The target was a cupin type-2 domain-containing protein from Bacteria, and the chain used here may be only one domain of it. Cupins are small proteins built around a barrel of β-strands. The binder was a nanobody, a single antibody domain that reaches its target mainly through three loops, CDR1, CDR2 and CDR3. Structures and changes in binding alike were computed; nothing was measured. Both chains are numbered sequentially from their first residue, so binder numbers may differ from standard antibody schemes.

Target sequence: MPLVPTRRAGLAERRLITPEDSQHQNMVLIDADSGAEVELHPVSNSESFFILRGEVEVFGDGWSELLGPGDSCYFPPGMEHGARVPAGSAQFLIVFAPCGVSRAPEPPR

Starting binder sequence: QVQLVETGGGLVQPGGSLRLSCTASGFTFSLTTMTWYRQAPGKQRELVAVIGAIRGRTNYTDSVRGRFTISRDNTKNMVYLQMNSLKPEDTAVYYCNVGGGDSWGQGTQVTVSS

The two are predicted to dock like this:
């Protein structure tokens, strides 16, 4: 149910589609406070973001972009990326495919 | 290495306007979200405005929304902050940077005084 609110200051995660529901994908809903950030990290599965409310800056090595409601982006497996909410709060979906496990409340390696 | 040079600050009366400029180098500017920050004496640096690289989305801290406008020119590697309806509480040194950047320019002083 609720999961990683303390893993990154100002982030809360609700798992909408879990590994128990599907081996093909996970879906999580993120609520993020202003200033919330996940540092650059690689993942073994793909990730797709879809912004529901507010603005989210997504970034990688040598690039960054500001996404807002209705925007999406896709990170293929192994692509290092991070996210932050520079101003205001935000809400966005993340889809992992194939299914994966979100990290526990610990910083990325 | 990232280099950032802020210009355009000055002394202005309340209600006045200023336009700040930032010249950026040492990274791929056209692919990078840019942010203006400010720091008043005795306070921590705070975000003022942010502008996306390609989609051009902007956002602002609440105290400046409707008065300040961030813009960019990717052909010149410049980001701007148009500041209108200035108030004494806008007095600060203004800085541009990337998100999470640890290299800072000298900033440009904005003083709003009657």
């Amino acid at each position: 149910m609720p999961l990683v609110p303390t893993r990154r200051a100002g982030l809360a995660e609700r798992r909408l589609i879990t590994p128990e529901d599907s081996q093909h994908q996970n879906m999580v809903l993120i609520d993020a406070d202003s200033g919330a950030e996940v540092e650059l990290h690689p993942v073994s599965n793909s990730e797709s973001f879809f912004i529901l409310r507010g603005e989210v800056e997504v970034f990688g090595d040598g690039w960054s972009e500001l996404l807002g409601p209705g925007d999406s982006c896709y990170f293929p497996p192994g692509m290092e990326h991070g996210a932050r909410v520079p101003a205001g709060s935000a809400q966005f979906l993340i889809v992992f495919a194939p299914c994966g496990v979100s990290r526990a409340p610990e910083p990325p390696r | 290495q990232v280099q950032l040079v802020e210009t355009g600050g000055g002394l202005v009366q309340p209600g006045g306007s200023l336009r700040l400029s930032c010249t950026a180098s040492g990274f791929t500017f056209s692919l990078t979200t840019m942010t203006w920050y400010r720091q008043a004496p005795g306070k921590q640096r705070e975000l003022v405005a942010v502008i996306g690289a390609i989609r051009g989305r902007t956002n602002y801290t609440d105290s400046v929304r409707g008065r300040f406008t961030i813009s960019r020119d990717n052909t010149k590697n410049m980001v701007y902050l148009q500041m209108n309806s200035l108030k004494p509480e806008d007095t600060a040194v203004y800085y541009c940077n990337v998100g999470g950047g640890d290299s800072w320019g000298q900033g440009t002083q904005v003083t709003v005084s009657s």

The target site combined strands with the loops beside them. It was rich in acid, with Glu55, Glu57, Glu65 and Asp71 all within reach, but it also offered greasy surface at Trp63, Leu66, Leu67 and Pro86. In the starting model, binder CDR1 lay over Trp63 and Ser64, with Leu31 against the tryptophan and Thr33 hydrogen-bonded around Ser64. CDR2 covered the acidic stretch: Arg55 and Arg57 both formed salt bridges with the target's Asp71, the backbones of Ala53, Ile54 and Arg55 hydrogen-bonded to Glu65, and Asn59 bonded to Glu55. Val50 rested on Leu66, and the framework residue Leu47 on Pro86. This starting binder was the first reference.

The first mutant carried Thr32 to Leu, in CDR1. Thr32 had made only slight contact with the target's Gly62 and Ser64. The predicted change in binding was none, and the reference stayed. Leu32 now lay against Gly62 and Trp63, while neighboring Thr33 gained side-chain hydrogen bonds to Glu57 and Ser64 but lost one to the backbone of Leu66. The contacts did not explain why the added packing brought no predicted benefit.

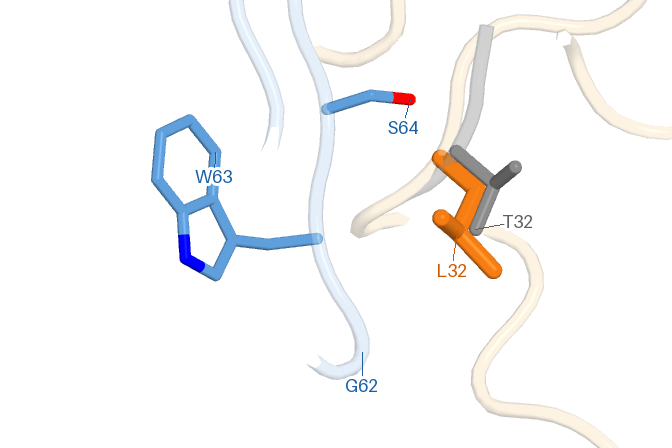
Thr32 to Leu near the target's Gly62, Trp63 and Ser64, with the old side chain gray, the new one orange and target residues blue. These views use one predicted model apiece and draw its polar contacts as dashes; the discussion ignores those that don't recur across predictions.

The next mutant changed Arg55 to Lys, in CDR2. Arg55 had paired with Asp71, packed on Glu65, Leu67 and Asp71, and used its side chain to hydrogen-bond the backbone of Ser72. The variant was judged likely to bind the target about as well as the reference, which was kept. Lys55 held the salt bridge, the packing and the backbone bond to Glu65, losing only the link to Ser72. Preserving the positive charge opposite Asp71 probably accounted for the tolerance.

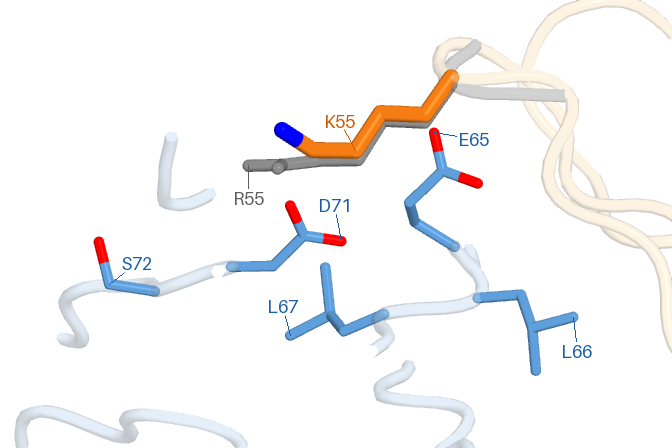
Arg55 to Lys beside the target's Glu65, Leu66, Leu67, Asp71 and Ser72.

Another mutant of the same reference combined Arg55 to Lys with Gly100 to Pro. Arg55 had the contacts just described; Gly100, in CDR3, had only brushed the target's Arg84. Applied to this binder, the pair was predicted to be detrimental to binding, and the reference stood. The model gave no trustworthy placement for either new residue. Since Arg55 to Lys alone had been neutral, suspicion fell on Pro100, whose rigidity may not have suited the loop.

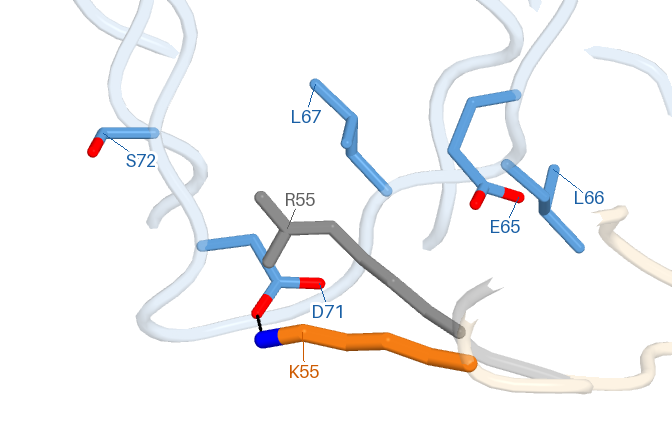
Arg55 to Lys in the mutant that also carried Gly100 to Pro, with the target's Glu65, Leu66, Leu67, Asp71 and Ser72.

Thr33 to Ser and Arg55 to Gly were then made together. Thr33, in CDR1, had packed on the target's Glu57 and Ser64, bonded to Ser64 through its backbone, and reached the backbones of Glu65 and Leu66 with its side chain; Arg55 had held Asp71. Carrying both edits, the binder was impaired in predicted binding relative to the reference, which did not change. The new contacts could not be modelled reliably. Glycine has no charged side chain to offer Asp71, a plausible cost, but the two edits were not separated.

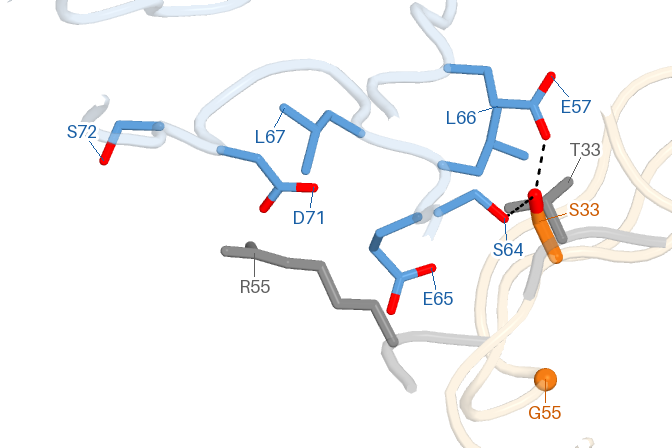
Thr33 to Ser and Arg55 to Gly, with the target's Glu57, Ser64, Glu65, Leu66, Leu67, Asp71 and Ser72.

A further CDR1 mutant joined Thr32 to Lys with Thr33 to Asn. Thr32 had touched Gly62 and Ser64 only lightly, whereas Thr33 had supplied the hydrogen bonds around Ser64, Glu65 and Leu66. Basically, the pair pushed predicted binding downward, and the reference remained in place. With no dependable model of the altered loop, neither the cause nor each edit's share could be assigned.

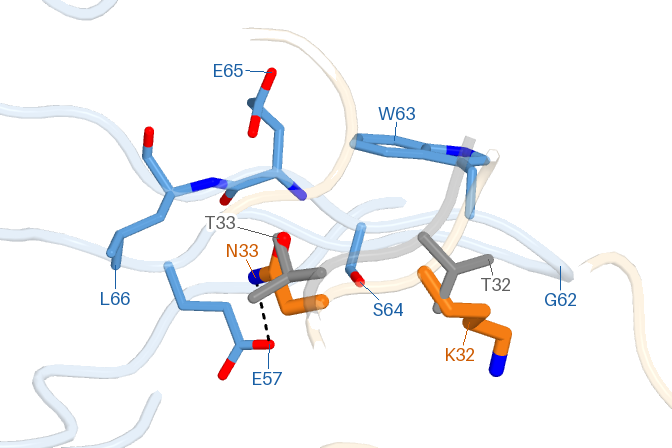
Thr32 to Lys and Thr33 to Asn near the target's Glu57, Gly62, Trp63, Ser64, Glu65 and Leu66.

Attention moved to Arg57 in CDR2, changed to Leu. Arg57 had lain along the target's Leu66, Leu67 and Gly68, hydrogen-bonded the backbone of Pro69 with its side chain, and formed a salt bridge with Asp71. It was through this one edit that the binder was modified, and its predicted affinity fell by a large margin; the reference was retained. The new side chain had no reliable placement. Leucine could have kept some greasy contact but not the charge facing Asp71, which was the likely loss.

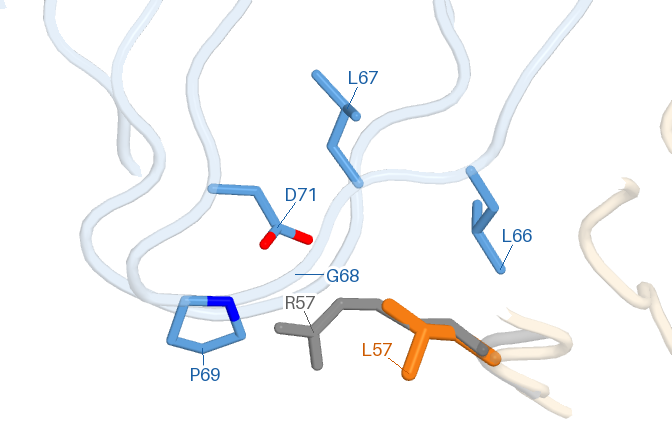
Arg57 to Leu near the target's Leu66, Leu67, Gly68, Pro69 and Asp71.

Two other CDR2 positions were edited together: Ala53 to Lys and Asn59 to His. Ala53 had given a backbone hydrogen bond to Glu65, and Asn59 had bonded to and packed on Glu55 through its side chain. The predicted change in binding was a large decrease, so the reference was unchanged. No confident arrangement emerged for either new residue. The harm could not be divided between the edits, and the contacts offered no explanation.

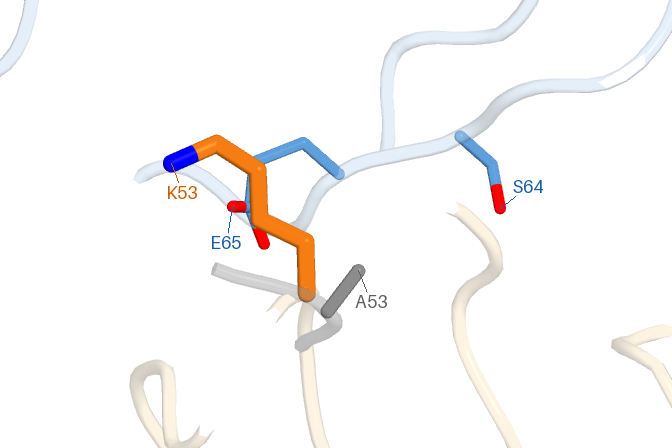
Ala53 to Lys laid onto the earlier design's pose, beside the target's Ser64 and Glu65.

Gly100 to Arg, in CDR3, was made alone. The glycine had made only marginal contact with the target's Arg84. The variant was considered likely to bind the target more avidly than the reference, and it became the new reference. Arg100 formed a salt bridge with Glu37 and packed on Phe59 of the target. Thr33 gained hydrogen bonds to the backbone of Ser64, and the backbone of Gly99 gained one to Arg84. A positive charge meeting Glu37 was the simplest likely reason.

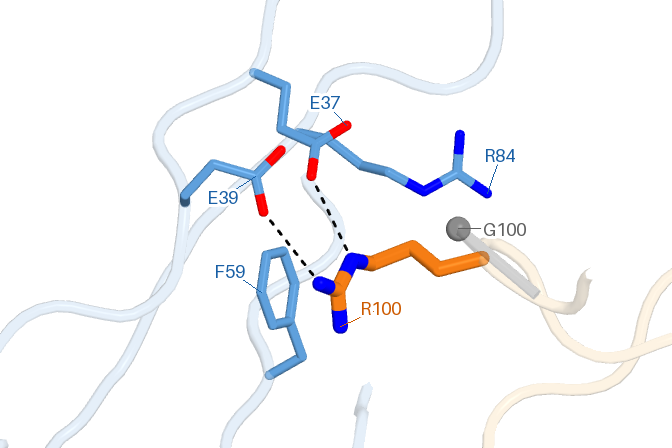
Gly100 to Arg near the target's Glu37, Glu39, Phe59 and Arg84.

On that reference, a mutant carried Arg55 to Gln and Arg100 to Lys. Arg55 had paired with Asp71 and bonded to the backbone of Ser72; Arg100 had engaged Glu37 and Phe59. Applied to this binder, the two edits were predicted to be detrimental, and the reference with Arg100 was kept. The modelled pose shifted: Gln55 retained only its backbone bond to Glu65, while Lys100 paired with Asp61 instead. Thr33's bond to the Leu66 backbone and Gly99's to Arg84 also disappeared. Neutral glutamine could not replace the charge at Asp71, though Lys100 may have shared the blame.

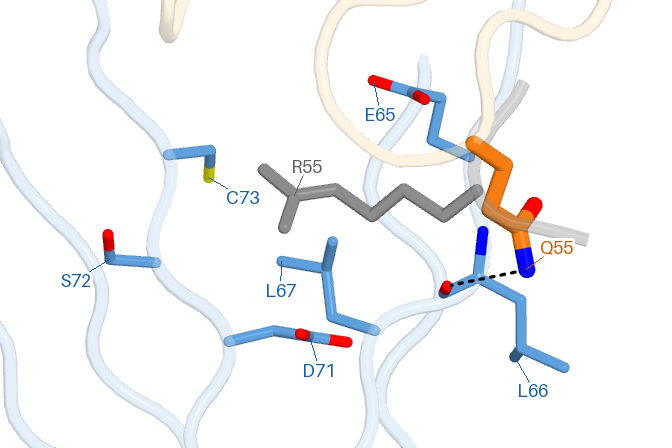
Arg55 to Gln, in the mutant that also carried Arg100 to Lys, with the target's Glu65, Leu66, Leu67, Asp71, Ser72 and Cys73.

Thr33 to Ser returned in a new pairing, with Asn59 to Val. Thr33 had packed on Glu57 and Ser64 and hydrogen-bonded Ser64, Glu65 and Leu66; Asn59 had bonded to Glu55. Carrying both edits, the binder was greatly improved in predicted binding relative to the reference, and it took over that role. Ser33 kept its backbone bonds to Ser64, and its side chain now reached Glu57 and Ser64. Val59 lay against Glu55 and Leu66, Thr35 bonded to Arg84, and Val50 met Pro86. A greasy residue beside Leu66 probably helped, but the edits' shares were not isolated.

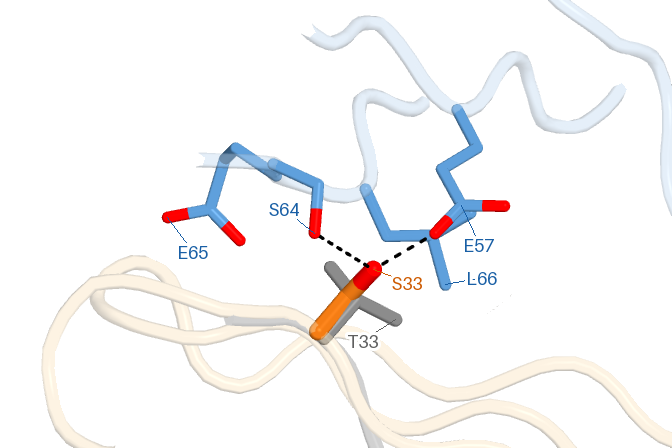
Thr33 to Ser, in the mutant that also carried Asn59 to Val, near the target's Glu57, Ser64, Glu65 and Leu66.

The following mutant changed the neighbors of Ser33: Leu31 to Arg and Thr32 to Trp. In this reference Leu31 contributed a backbone hydrogen bond with Ser64, and Thr32 made only light contact with Gly62, Trp63 and Ser64. Basically, the pair pushed predicted binding upward, and the mutant became the reference. Both new side chains hydrogen-bonded the backbone of Gly62. Arg31 also packed on Trp63, Trp32 covered Gly62, Trp63 and Ser64, and Ser33 now packed on Glu57. The broad aromatic surface of Trp32 was a likely contributor, though Arg31 could not be separated from it.

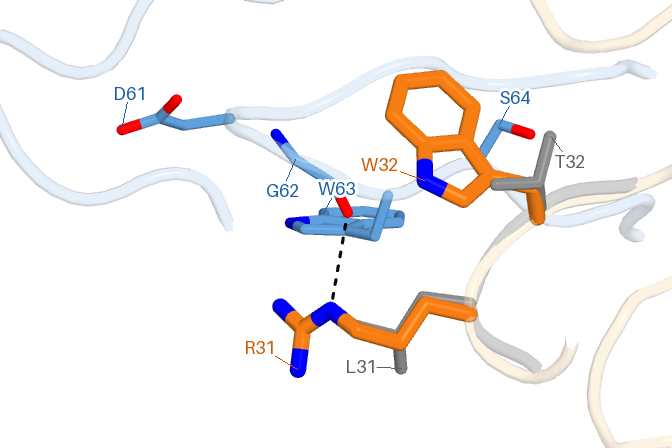
Leu31 to Arg and Thr32 to Trp near the target's Asp61, Gly62, Trp63 and Ser64.

Val59 to Phe and Arg100 to Gln were tried together next. Val59 by now packed on the target's Glu55, Leu66, Pro86 and Ala87, and Arg100 on its Leu40 and Phe59. It was through these two edits that the binder was modified, and its predicted affinity fell steeply; the reference held. The binder's new Phe59 kept Glu55 and Ala87 but lost Leu66 and Pro86, while Gln100 touched the target's Phe59 and Arg84. Hydrogen bonds from Thr35 and Tyr37 to Arg84 vanished, as did Ser33's packing on Glu57. Phenylalanine may have been too large for the space valine filled, but Gln100 remained a possible cause.

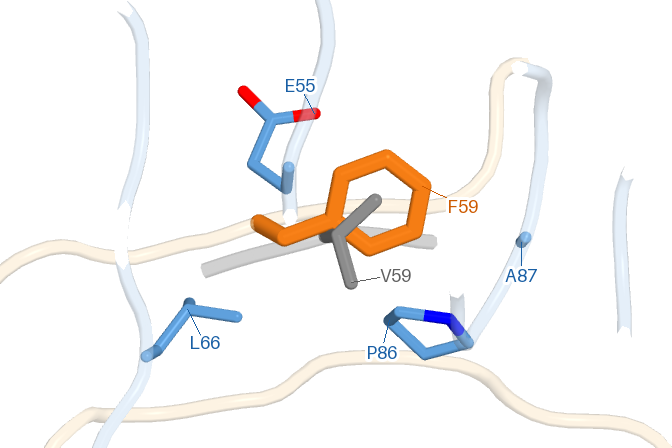
Val59 to Phe, in the mutant that also carried Arg100 to Gln, near the target's Glu55, Leu66, Pro86 and Ala87.

Ile54 to Tyr, in CDR2, was a single edit. Ile54 had met the target only through a backbone hydrogen bond to Glu65. The predicted change in binding was none, and the reference stayed. Tyr54 kept that bond and added packing on Glu65, while Arg100 regained its salt bridge with Glu37. Because the original contact came from the backbone, the side chain was probably free to vary.

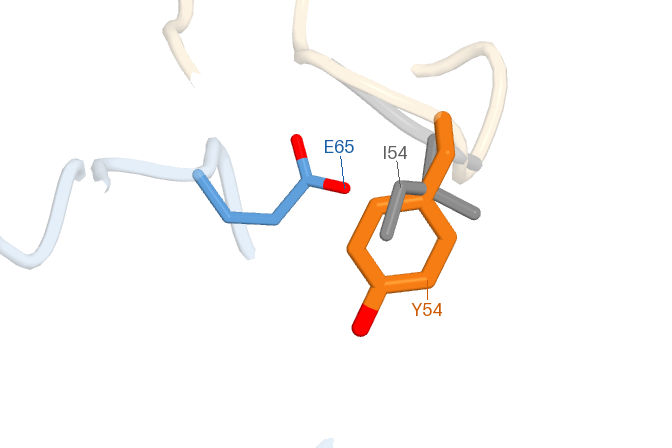
Ile54 to Tyr beside the target's Glu65.

One double mutant combined Ala53 to Leu with Arg57 to Leu. Ala53 had supplied its backbone bond to Glu65; Arg57 had held Asp71, the Pro69 backbone and the surface from Leu66 to Gly68. This variant was likely to bind the target far less avidly than the reference, which was kept. Neither leucine could be placed with confidence. The loss of Arg57's charge was again the likely problem, since that edit alone had been very costly in the starting binder; what Leu53 added was unknown.

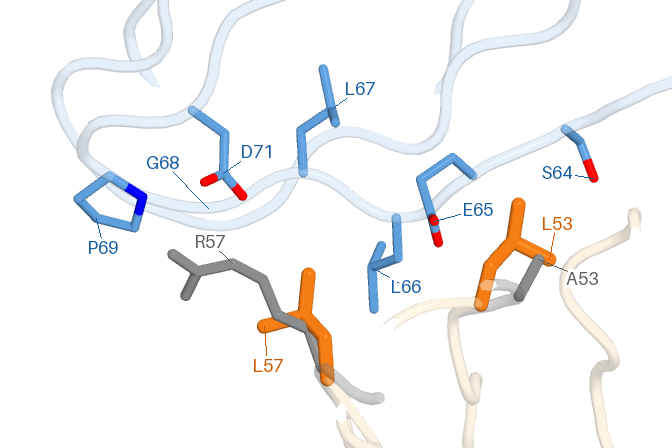
Ala53 to Leu and Arg57 to Leu laid onto the earlier design's pose, near the target's Ser64, Glu65, Leu66, Leu67, Gly68, Pro69 and Asp71.

Val50 to Ile tested a small enlargement in CDR2. Val50 had packed on the target's Leu66 and Pro86. Applied to this binder, the edit was predicted to be detrimental to binding, and the reference did not move. Ile50 kept both contacts, but Ser33 lost its packing on Glu57 and Val59 its contact with Pro86. The slightly larger side chain may have crowded its neighbors.

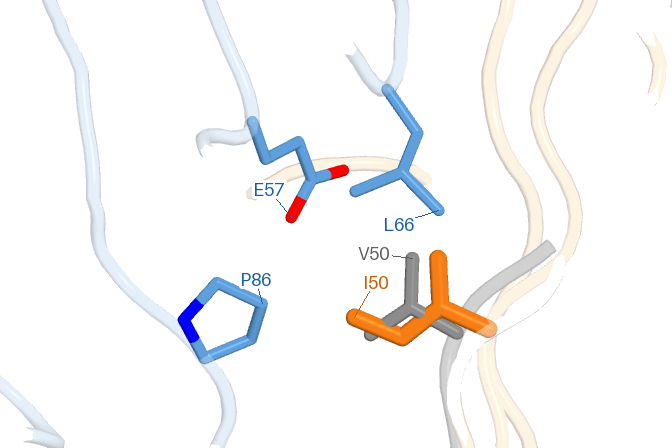
Val50 to Ile near the target's Glu57, Leu66 and Pro86.

Val59 to His was then made on its own. The valine had packed on Glu55, Leu66, Pro86 and Ala87. Carrying this edit, the binder was severely impaired in predicted binding relative to the reference, which stood. His59 hydrogen-bonded Glu55 and kept Ala87, but gave up Leu66 and Pro86. Ser33 lost a backbone bond with Ser64 and its packing on Glu57, Thr35 lost Arg84, and Arg100 paired with Glu37 while coming close to the like-charged Arg84. A polar ring was probably a poor substitute for valine against Leu66 and Pro86.

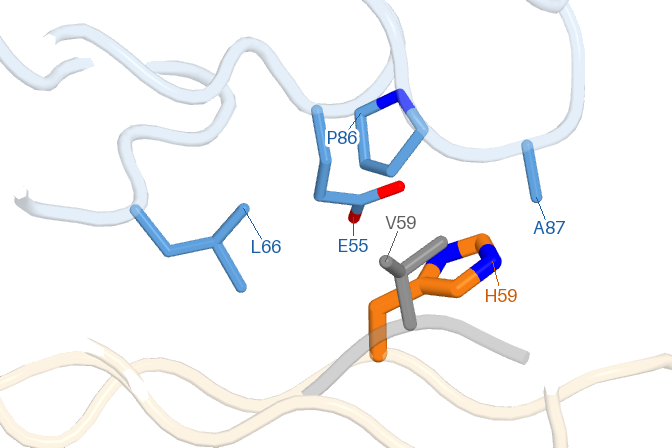
Val59 to His near the target's Glu55, Leu66, Pro86 and Ala87.

Thr35 to Arg, in CDR1, was paired with Thr58 to Ile, in CDR2. Thr35 had hydrogen-bonded the target's Arg84, and Thr58 had only grazed Glu55 and Leu66. Basically, the two edits pushed predicted binding downward, leaving the reference as it was. Arg35 gained a salt bridge with Glu57 but sat against Arg84, and Ile58 still made little contact. Tyr37's bond to Arg84, Ser33's packing on Glu57 and Val59's on Pro86 were all lost. Two positive charges close together were a likely penalty, though Ile58 was not ruled out.

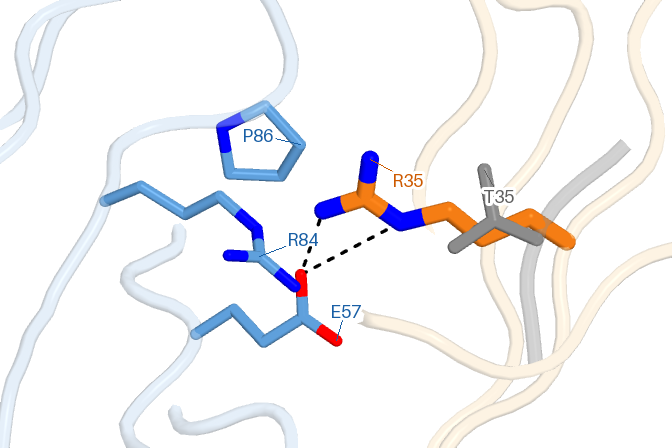
Thr35 to Arg, in the mutant that also carried Thr58 to Ile, near the target's Glu57, Arg84 and Pro86.

Ser33 to Pro and Arg57 to Lys came as another pair. Ser33 had bonded to Glu57 and Ser64 with its side chain and to Ser64 through its backbone; Arg57 had its contacts with Asp71, Pro69 and the leucines. It was through these edits that the binder was modified, and its predicted affinity dropped far below the reference, which was retained. Neither residue had a reliable modelled position. Proline's rigidity may have disturbed CDR1, but Lys57 could also have contributed despite keeping the charge.

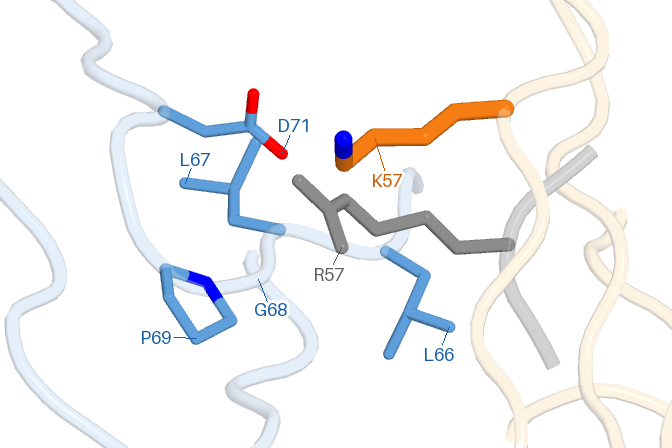
Arg57 to Lys, in the mutant that also carried Ser33 to Pro, near the target's Leu66, Leu67, Gly68, Pro69 and Asp71.

Arg31 to Lys and Trp32 to Tyr were combined in CDR1. Both original side chains had hydrogen-bonded the backbone of Gly62; Arg31 had also packed on Trp63, and Trp32 on Gly62, Trp63 and Ser64. The predicted change in binding was none, so the reference stayed. Lys31 lost the Gly62 bond but kept Trp63 and its backbone bond with Ser64. Tyr32 kept the Gly62 bond and its packing on Gly62 and Trp63, and Arg100 again paired with Glu37. Retaining a positive charge and an aromatic ring probably preserved what mattered.

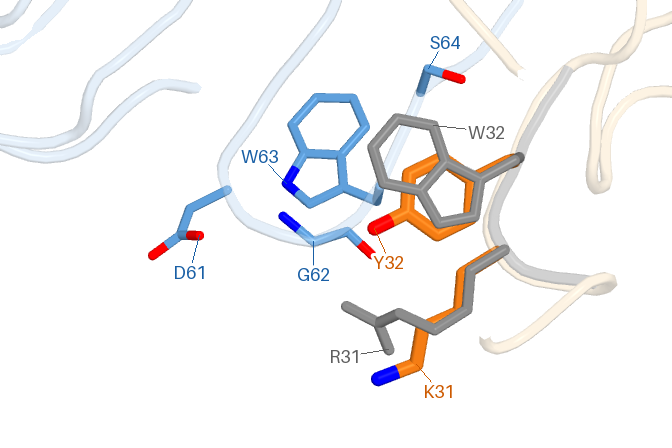
Arg31 to Lys and Trp32 to Tyr near the target's Asp61, Gly62, Trp63 and Ser64.

The best design overall was therefore the mutant that introduced Arg31 and Trp32 on top of Ser33, Val59 and Arg100. Its binding was predicted to be far better than that of the starting binder, and its modelled interface was confident.

Final binder sequence: QVQLVETGGGLVQPGGSLRLSCTASGFTFSRWSMTWYRQAPGKQRELVAVIGAIRGRTVYTDSVRGRFTISRDNTKNMVYLQMNSLKPEDTAVYYCNVGRGDSWGQGTQVTVSS

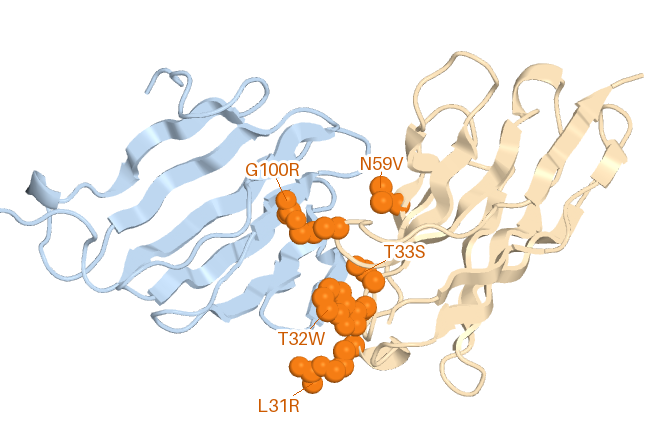
The whole final complex, with the target pale blue, the binder pale orange and the side chains that differ from the start shown as orange spheres.

For the next binder, the predictions favored treating CDR2 as the anchor. Position 57 looked most demanding: arginine spanned Leu66 to Pro69 and paired with Asp71, leucine was very costly even alone, and lysine was tested only beside a disruptive-looking proline. Position 55 also favored positive charge, with lysine an acceptable substitute in the starting binder; glycine and glutamine appeared only in poorer pairs.

Position 59 favored a compact greasy side chain against Leu66 and Pro86. Valine arrived in a much improved pair, and histidine in its place was very costly alone; phenylalanine also fared badly, but with a second edit. Position 50 favored valine over isoleucine. Position 54 tolerated tyrosine, while the large replacements at 53 failed only in company, so keeping alanine there was the cautious choice.

In CDR1, position 32 favored an aromatic residue over Trp63, and position 31 a positive one, although the best evidence for both came from paired edits. Serine at 33 suited the final context but had also appeared in a weaker pair, so its own value was unsettled; asparagine and proline there came only in losing pairs. Keeping threonine at 35 avoided placing another positive charge beside Arg84. In CDR3, arginine at 100 was favored over glycine on its own evidence, near Glu37 and Phe59, though its salt bridge came and went between models. Proline there was best avoided, and lysine and glutamine remained unproven because each was tested with another edit. Overall, the predictions favored positive charge facing Asp71, compact greasy packing at Leu66 and Pro86, and an aromatic cover over Trp63.